Researcher: A phenylalanine sits among the strands of our target, the endoribonuclease YbeY from Clostridium tetani, facing a nanobody binder.

Target sequence: MIYIDNRQNKIKAQEDLDKLINEIIDYALKKEEVDIGYEISVIYVDNEIIKEINNDTRGINKETDVLSFPMLEYPKGRVFSESYREYSFGVEYLNEGNLVLGDIVLSLEKALEQSKEYNHSFLREVCYLVVHSVLHLLGYDHIDEEEKVIMRKKEEEILESFNISRG

Starting nanobody, numbered sequentially rather than by an antibody scheme: QVQLVESGGGLVQPGGSLRLSCAASRSIKYDYRMGWYRQAPGKERESVASHLLGIFERYADSVKGRFTISRDNAKNTVYLQMNSLKPEDTAVYYCTTRKYGQGVTSWGQGTQVTVSS

In silico complex, binder last:
Amino acid sequence: MIYIDNRQNKIKAQEDLDKLINEIIDYALKKEEVDIGYEISVIYVDNEIIKEINNDTRGINKETDVLSFPMLEYPKGRVFSESYREYSFGVEYLNEGNLVLGDIVLSLEKALEQSKEYNHSFLREVCYLVVHSVLHLLGYDHIDEEEKVIMRKKEEEILESFNISRG
Amino acid sequence: QVQLVESGGGLVQPGGSLRLSCAASRSIKYDYRMGWYRQAPGKERESVASHLLGIFERYADSVKGRFTISRDNAKNTVYLQMNSLKPEDTAVYYCTTRKYGQGVTSWGQGTQVTVSS
């Protein structure tokens, strides 16, 4: 189950965007071997709100494009499919039997700015940031160069399956 | 580790009201998830109301319009105002909070709410 919550009024998001985000998240989770019912929140905000959240949660008083809040812990260098495949989750991880994977906060305002800076569509930027965030919820990281390559390859594979090119 | 103590539960008639309180042993101002879960006999534990990232309120469909989550940061306390109570609301209610970057959701011991004639 995917909750999409729009908490901003600077960018008029099309309803087609919400449907595509639902589909691409579900595809990414299946590809990453999440075979249990799940819950993810995607919250649309603006730059002012995401700056406030970034400061409150990370001590960084700066805008960003997306923030990811995983509910699961991962051993260093390991992802969901390596740590939790066939794992038996206790009730503290579940809501009505669904595994709560975490929350994604996305600034649509920053996504629009970045789409112009990177010369590709707003839709493509949003989908990229969502996929990027989902992989973070599953334990992927980009601390070193090898991790960046792996994570980037996964992002590209998912986006290409939806015919979303970076231009 | 935070200690959470729920209070305000009890027996109430259908249509009545209760206010649950959850006192935290530390500041919870910047906790990323705070909320209330409940578990009725023979049912799975479910989220009732949550306060995400200090600014987003979410409610289970079964309680929308009847329950309101709030908090008082000065008192390190989270509240659940429950109005128009129904027998189906009978459950143990648990307070939760989760600090960002720490992998553990903290849970209270629960408070019983019984809605019965």
């Amino acid at each position: 189950m995917i909750y999409i919550d729009n908490r901003q009024n600077k960018i008029k998001a099309q309803e087609d965007l919400d449907k595509l985000i639902n589909e691409i998240i579900d595809y990414a989770l299946k590809k990453e071997e999440v075979d249990i019912g799940y819950e993810i929140s995607v919250i649309y905000v603006d730059n002012e709100i995401i700056k406030e959240i970034n400061n409150d949660t990370r001590g960084i008083n700066k805008e960003t494009d997306v923030l990811s809040f995983p509910m699961l812990e991962y051993p260093k260098g390991r992802v969901f499919s390596e740590s939790y495949r066939e794992y038996s989750f206790g009730v503290e991880y579940l809501n009505e039997g669904n595994l709560v994977l975490g929350d994604i906060v996305l600034s649509l305002e920053k996504a629009l700015e970045q789409s112009k800076e990177y010369n590709h569509s707003f839709l493509r930027e949003v989908c990229y940031l969502v996929v990027h965030s989902v992989l973070h919820l599953l334990g992927y990281d980009h601390i070193d160069e090898e991790e960046k390559v792996i994570m980037r390859k996964k992002e590209e594979e998912i986006l290409e399956s939806f015919n979303i090119s970076r231009g | 580790q935070v200690q959470l103590v729920e209070s305000g539960g009890g027996l109430v008639q259908p249509g009545g009201s209760l206010r649950l309180s959850c006192a935290a042993s530390r500041s919870i101002k910047y906790d990323y998830r705070m909320g209330w879960y409940r578990q009725a006999p023979g049912k799975e534990r479910e989220s009732v109301a949550s306060h995400l990232l200090g600014i987003f309120e979410r409610y289970a469909d079964s309680v929308k319009g009847r329950f309101t989550i709030s908090r008082d940061n000065a008192k390190n306390t989270v509240y659940l105002q429950m109005n128009s109570l129904k027998p189906e609301d009978t459950a143990v209610y648990y307070c939760t909070t989760r600090k960002y970057g720490q992998g553990v959701t903290s849970w209270g011991q629960g408070t019983q709410v019984t809605v019965s004639s």

Modeller: That is target F69. The site also includes strands carrying I43 and D103, a helix bearing I53 and D56, and loops around R7 and M71. Every structure and binding outcome here is a computer prediction, not a measurement.

Researcher: Does Y32F/R33F, in the binder's CDR1, improve binding?

Modeller: No, predicted binding is worse. F32 keeps the tyrosine's contact with target F69 but cannot hydrogen bond to D103. F33 gives up the arginine's salt bridge to D103 and finds no stable partner. Stripping polar partners from that carboxylate probably hurts, though the mutations aren't separated.

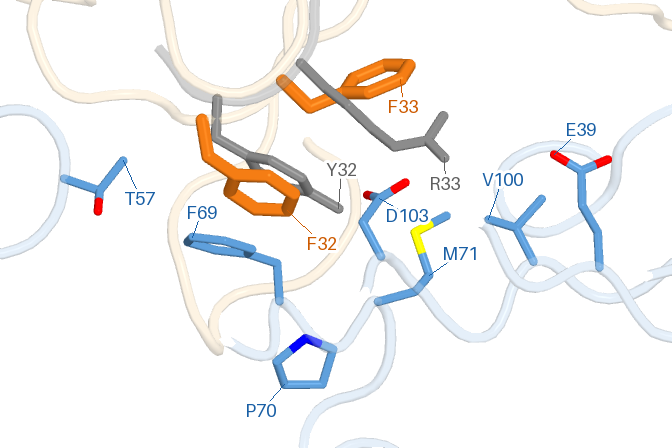
Y32F/R33F near target F69, M71 and D103, with old side chains gray, new ones orange and target residues blue. The close-ups each come from a single predicted structure, whose polar contacts are dashed; a bond that most other predictions lack is treated as absent in the text.

Researcher: What would you expect from F56P, in CDR2?

Modeller: Probably much weaker binding. The phenylalanine lies against target R7, I43, V45 and I53; with proline, no reliable binding arrangement emerges. Proline's restricted backbone may distort the loop.

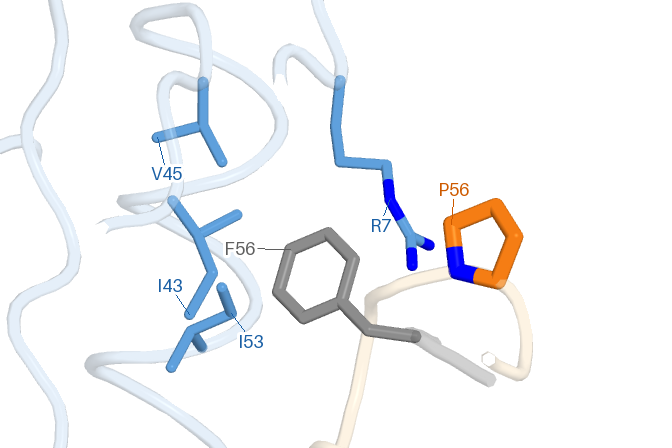
F56P with target R7, I43, V45 and I53.

Researcher: Which binds more strongly, Y30L/F56Y or the starting design?

Modeller: The starting design, by prediction. L30 in CDR1 still rests on target D56. Y56 keeps target R7 and I43 and reaches D5, but leaves the hydrophobic V45 and I53. Binder Y32 also loses D103. Either mutation could be responsible.

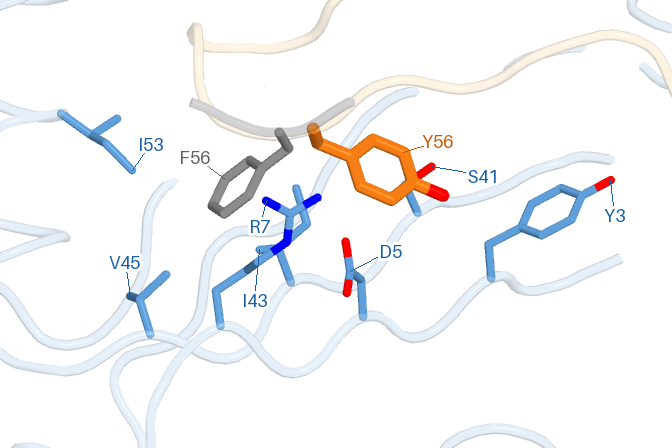
F56Y with target D5, R7, I43, V45 and I53.

Researcher: Is F56W an upgrade or a downgrade?

Modeller: A predicted downgrade. Tryptophan only grazes target R7 and S41, giving up the phenylalanine's hydrophobic contacts. The larger ring seems a poor fit.

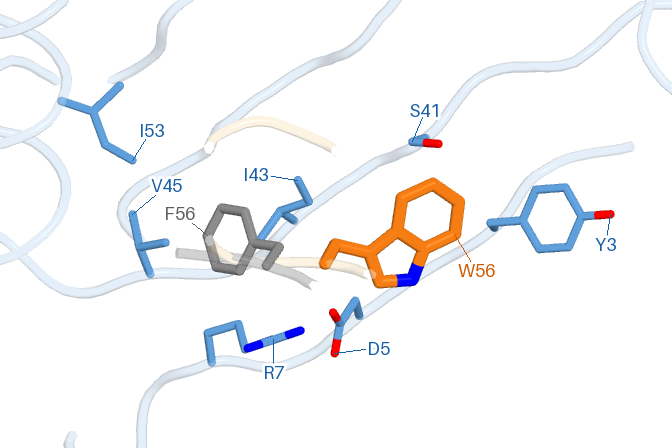
F56W with target R7, S41, I43, V45 and I53.

Researcher: Is binding impaired by I55L/F56V/T105I?

Modeller: Not at all; it's predicted to improve, making this the best design so far. In CDR2, L55 keeps target I53, adds I43 and hydrogen bonds through its backbone to R7. The smaller V56 sits against target D5, R7 and I43. In CDR3, T105 merely brushed target M71, whereas I105 rests on E92. Binder Y30 also gains target E52 and I53. The aliphatic side chains may fit together better, but none earns the credit alone.

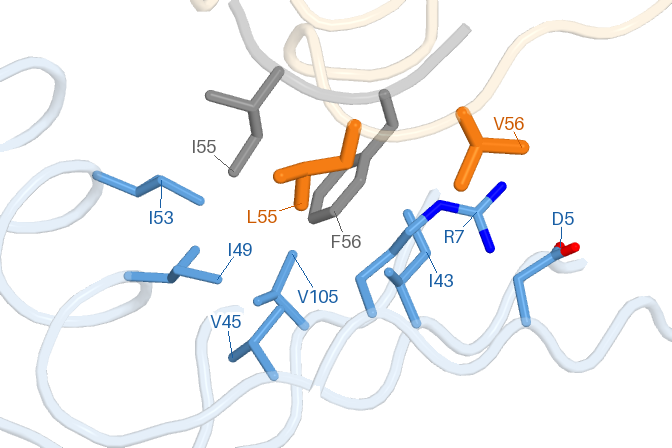
I55L and F56V with target D5, R7, I43 and I53.

Researcher: On that new background, does R33K/R58V/Q102H bind better?

Modeller: No, it's predicted to bind far worse, and the binder shifts position. R33 forms salt bridges with target E39 and D103; lysine keeps only D103. In CDR2, R58 lies on target Y3, pairs with D5 and hydrogen bonds to S41, all beyond a short, uncharged valine. In CDR3, Q102 has no lasting contact and histidine just skims target E73. Losing the arginines' polar networks is the likeliest cause.

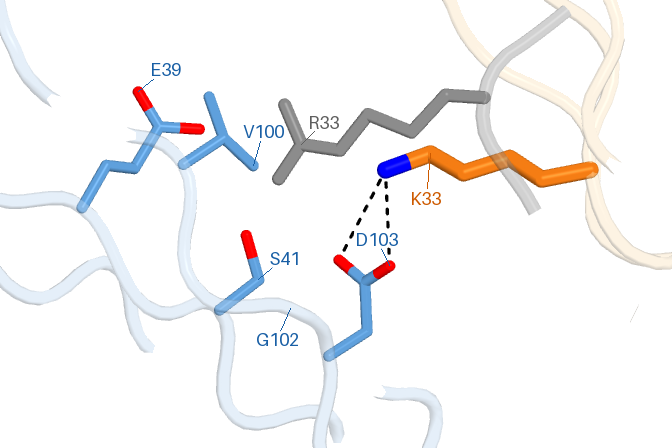
R33K with target E39, V100 and D103.

Researcher: What should V56P do to binding?

Modeller: Probably weaken it severely. Valine's contacts with target D5, R7 and I43 give way to no dependable placement of the binder. Since valine is small too, proline's backbone constraint seems more to blame than its size.

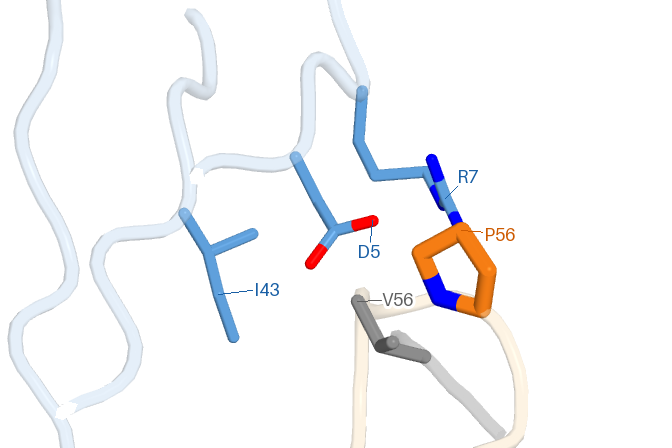
V56P, with the variant laid onto the earlier design's pose, beside target D5, R7 and I43.

Researcher: How does L52F, in CDR2, rank against the best design so far?

Modeller: It ranks lower in predicted binding. Leucine touches target D103, and phenylalanine extends to I43, F69 and V105 as well. Meanwhile binder Y30 leaves target E52 and I53. The ring may crowd the interface; touching more residues need not mean fitting better.

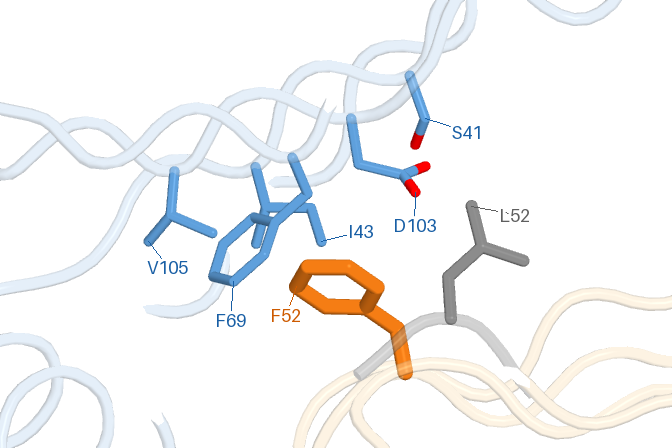
L52F with target I43, F69, D103 and V105.

Researcher: Would L55Y be a step up or down?

Modeller: A step down in predicted binding. Tyrosine keeps target I53, reaches I49 and hydrogen bonds to E52, but surrenders I43 and the backbone bond to R7. It apparently trades leucine's hold on the strand for a less useful one on the helix.

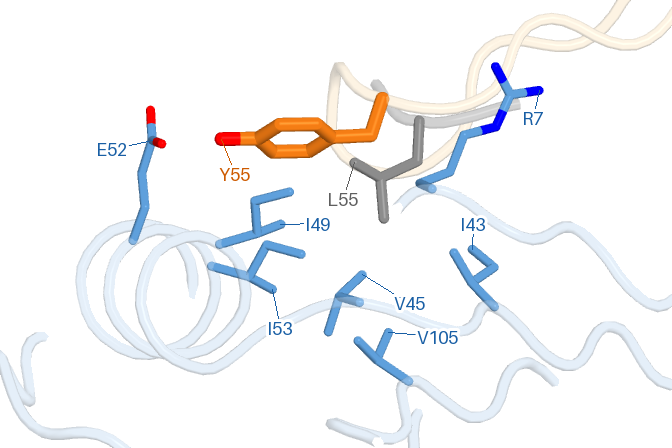
L55Y with target R7, I43, I49, E52 and I53.

Researcher: Does Y100N, in CDR3, impair binding?

Modeller: No, predicted binding is preserved, though without a gain the tyrosine stays. Its ring rests on target F69, while asparagine hardly reaches T57. Binder Q102 picks up target P70 and the L72 backbone, which may compensate.

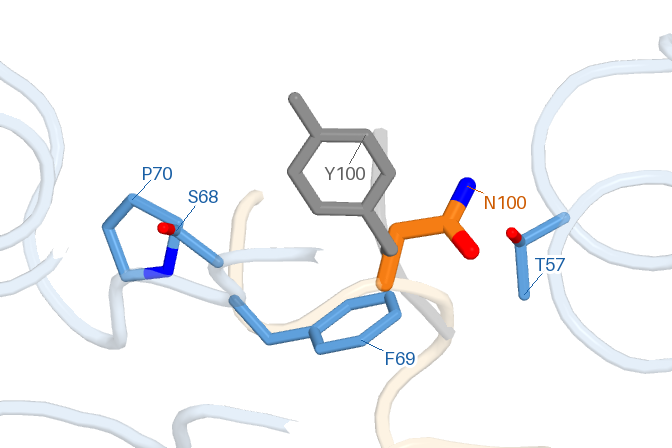
Y100N with target T57, F69 and P70.

Researcher: Does K29L/R58H/I105F make a better binder?

Modeller: No, predicted binding is far worse, with no credible arrangement of the complex. Beforehand, K29 in CDR1 only brushes target E52, I105 rests on E92, and R58 engages Y3, D5 and S41. Histidine is shorter than arginine and mostly neutral, so that mutation is a suspect, but the others could contribute.

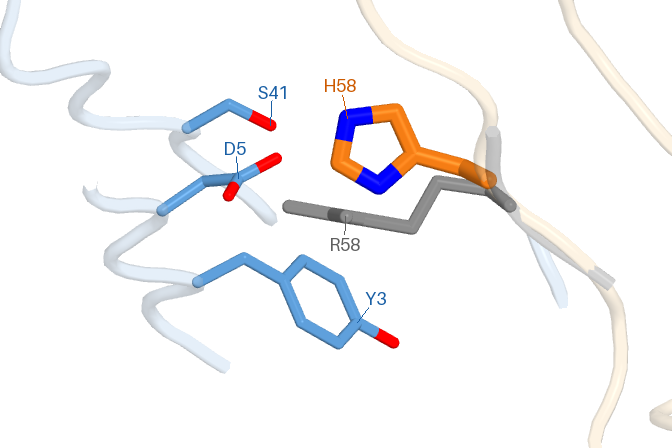
R58H with target Y3, D5 and S41.

Researcher: What do you expect K29G/R98H to do?

Modeller: Probably strengthen binding, and it becomes the best design so far. In CDR3, H98 keeps the arginine's contact with target M71, hydrogen bonds to its backbone and also meets Y93. G29 trades a glancing contact with target E52 for one with D56, and binder Y30 gains a backbone hydrogen bond to D56. Histidine's compact ring may suit the target loop, or glycine may let CDR1 settle; this variant can't distinguish them.

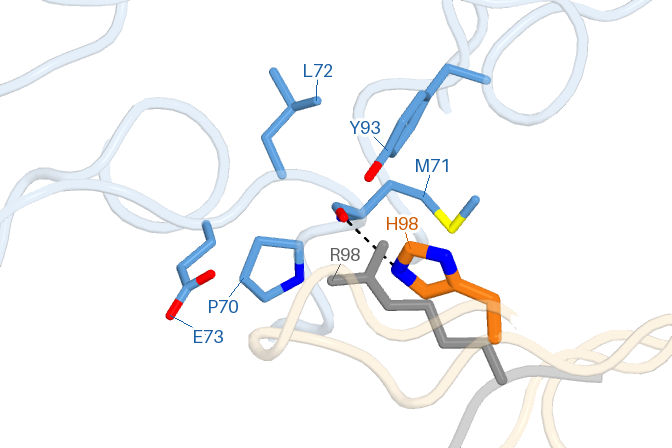
R98H with target M71, L72, E73 and Y93.

Researcher: Which is stronger, that design or its Y32F/G103L variant?

Modeller: Neither; they look equivalent in the predictions. Binder position 32 now has no persistent contact with either side chain. In CDR3, L103 keeps glycine's backbone hydrogen bond to target Y93, adds one to E73 and leans on Y93, without evident benefit.

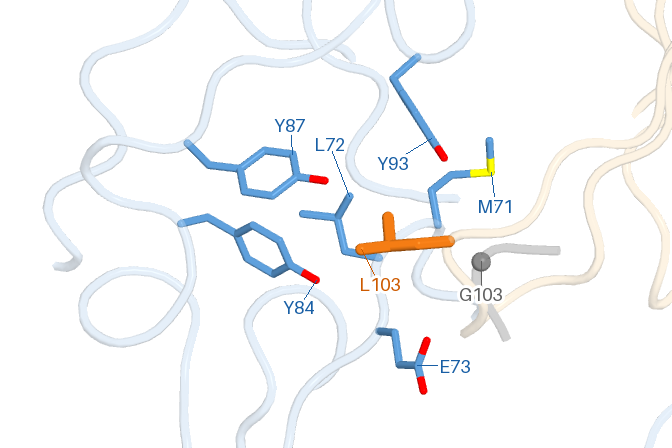
G103L with target M71, E73 and Y93.

Researcher: Is G103L alone an upgrade or a downgrade?

Modeller: Neither; a predicted sideways move, so glycine stays. Leucine again bonds through its backbone to target E73 and Y93, and lies against both, while binder Y37 loses its packing against target V91. Gains and losses may cancel. The matching outcomes suggest Y32F matters little on this background.

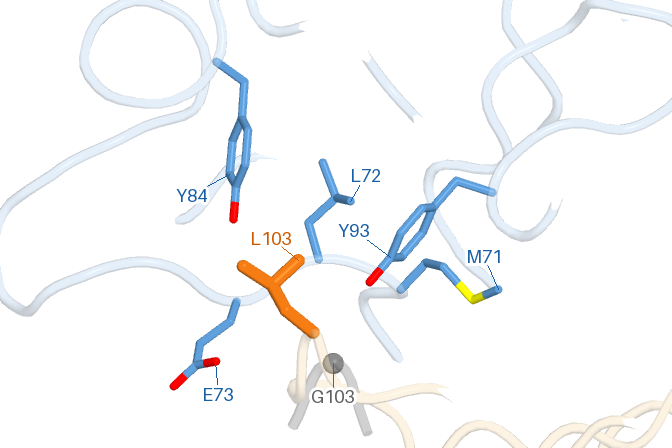
G103L with target L72, E73 and Y93.

Researcher: Is binding impaired by L53Y, in CDR2?

Modeller: Yes, the prediction is for severe impairment. Leucine rests on target F69. Tyrosine spreads onto I43, D103 and V105 too, and binder Y30 loses its backbone bond to target D56. As with L52F, an aromatic ring over these strands may push CDR1 out of place.

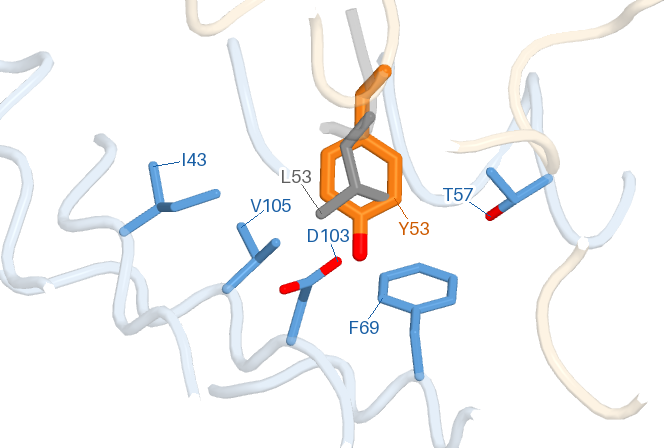
L53Y with target I43, F69, D103 and V105.

Researcher: Does L52I improve binding?

Modeller: Yes, predicted binding goes up, and this is now the best design so far. Isoleucine touches target D103 just as leucine does. Binder L55 gains target V105, and Y30 loses E52, but both also happen with G103L, so the contacts don't explain the gain. Branching nearer the backbone may help shape CDR2 without phenylalanine's bulk.

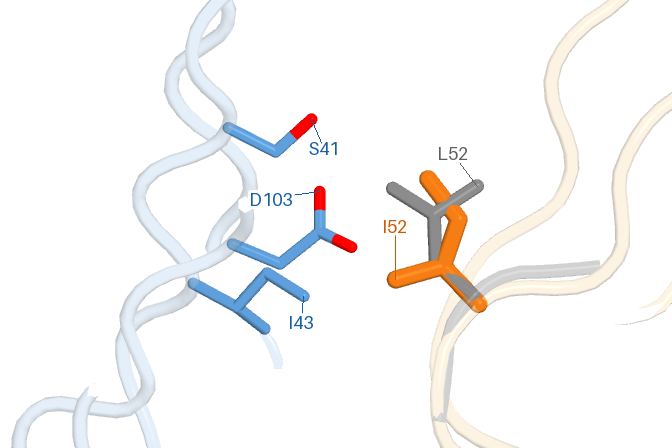
L52I with target S41, I43 and D103.

Researcher: What would G29F/Y30H/L55K do to binding?

Modeller: Probably weaken it greatly. F29 loses glycine's light contact with target D56, and H30 still touches D56 but lacks the backbone hydrogen bond. K55 forms a salt bridge with target E52 and keeps I53, yet abandons R7, I43 and V105. That resembles L55Y's move toward the helix, though the CDR1 mutations may share the blame.

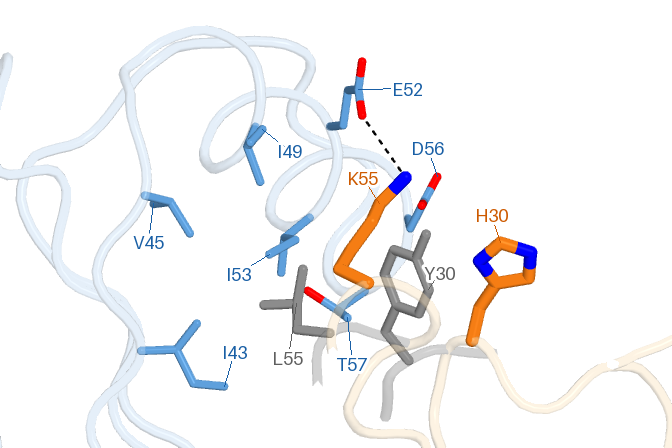
L55K and Y30H with target I43, E52, I53 and D56.

Researcher: Which design comes out best overall?

Modeller: The one carrying K29G/L52I/I55L/F56V/R98H/T105I. It is predicted to bind far better than the start, with a confidently modelled interface.

Final sequence: QVQLVESGGGLVQPGGSLRLSCAASRSIGYDYRMGWYRQAPGKERESVASHILGLVERYADSVKGRFTISRDNAKNTVYLQMNSLKPEDTAVYYCTTHKYGQGVISWGQGTQVTVSS

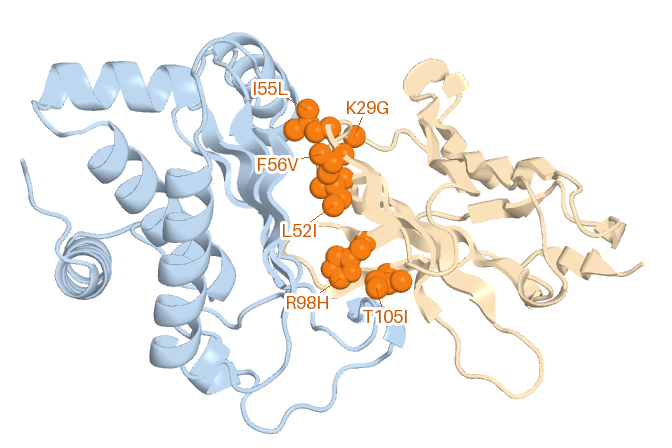
The final complex, with the target pale blue, the binder pale orange and side chains that differ from the start as orange spheres.

Researcher: So what does this target want from a binder?

Modeller: The predictions favor modest aliphatic side chains in CDR2: I52 against target D103, L53 on F69, L55 across I43, I53 and V105, and V56 beside D5, R7 and I43. They favor keeping binder R33 for target E39 and D103, and binder R58 for Y3, D5 and S41, although neither arginine is changed alone.

Around that core, binder H98 meets target M71 and Y93, I105 and framework W107 rest on E92, and framework Y37 hydrogen bonds to the nearby target backbone. Binder G29 accompanies Y30's backbone bond to target D56. Binder positions 100 and 103 tolerate the replacements tried, as does 32 once it is out of contact.

The predictions disfavor proline or tryptophan at binder position 56, aromatic rings at 52, 53 and 55, and variants that give up the arginines' salt bridges.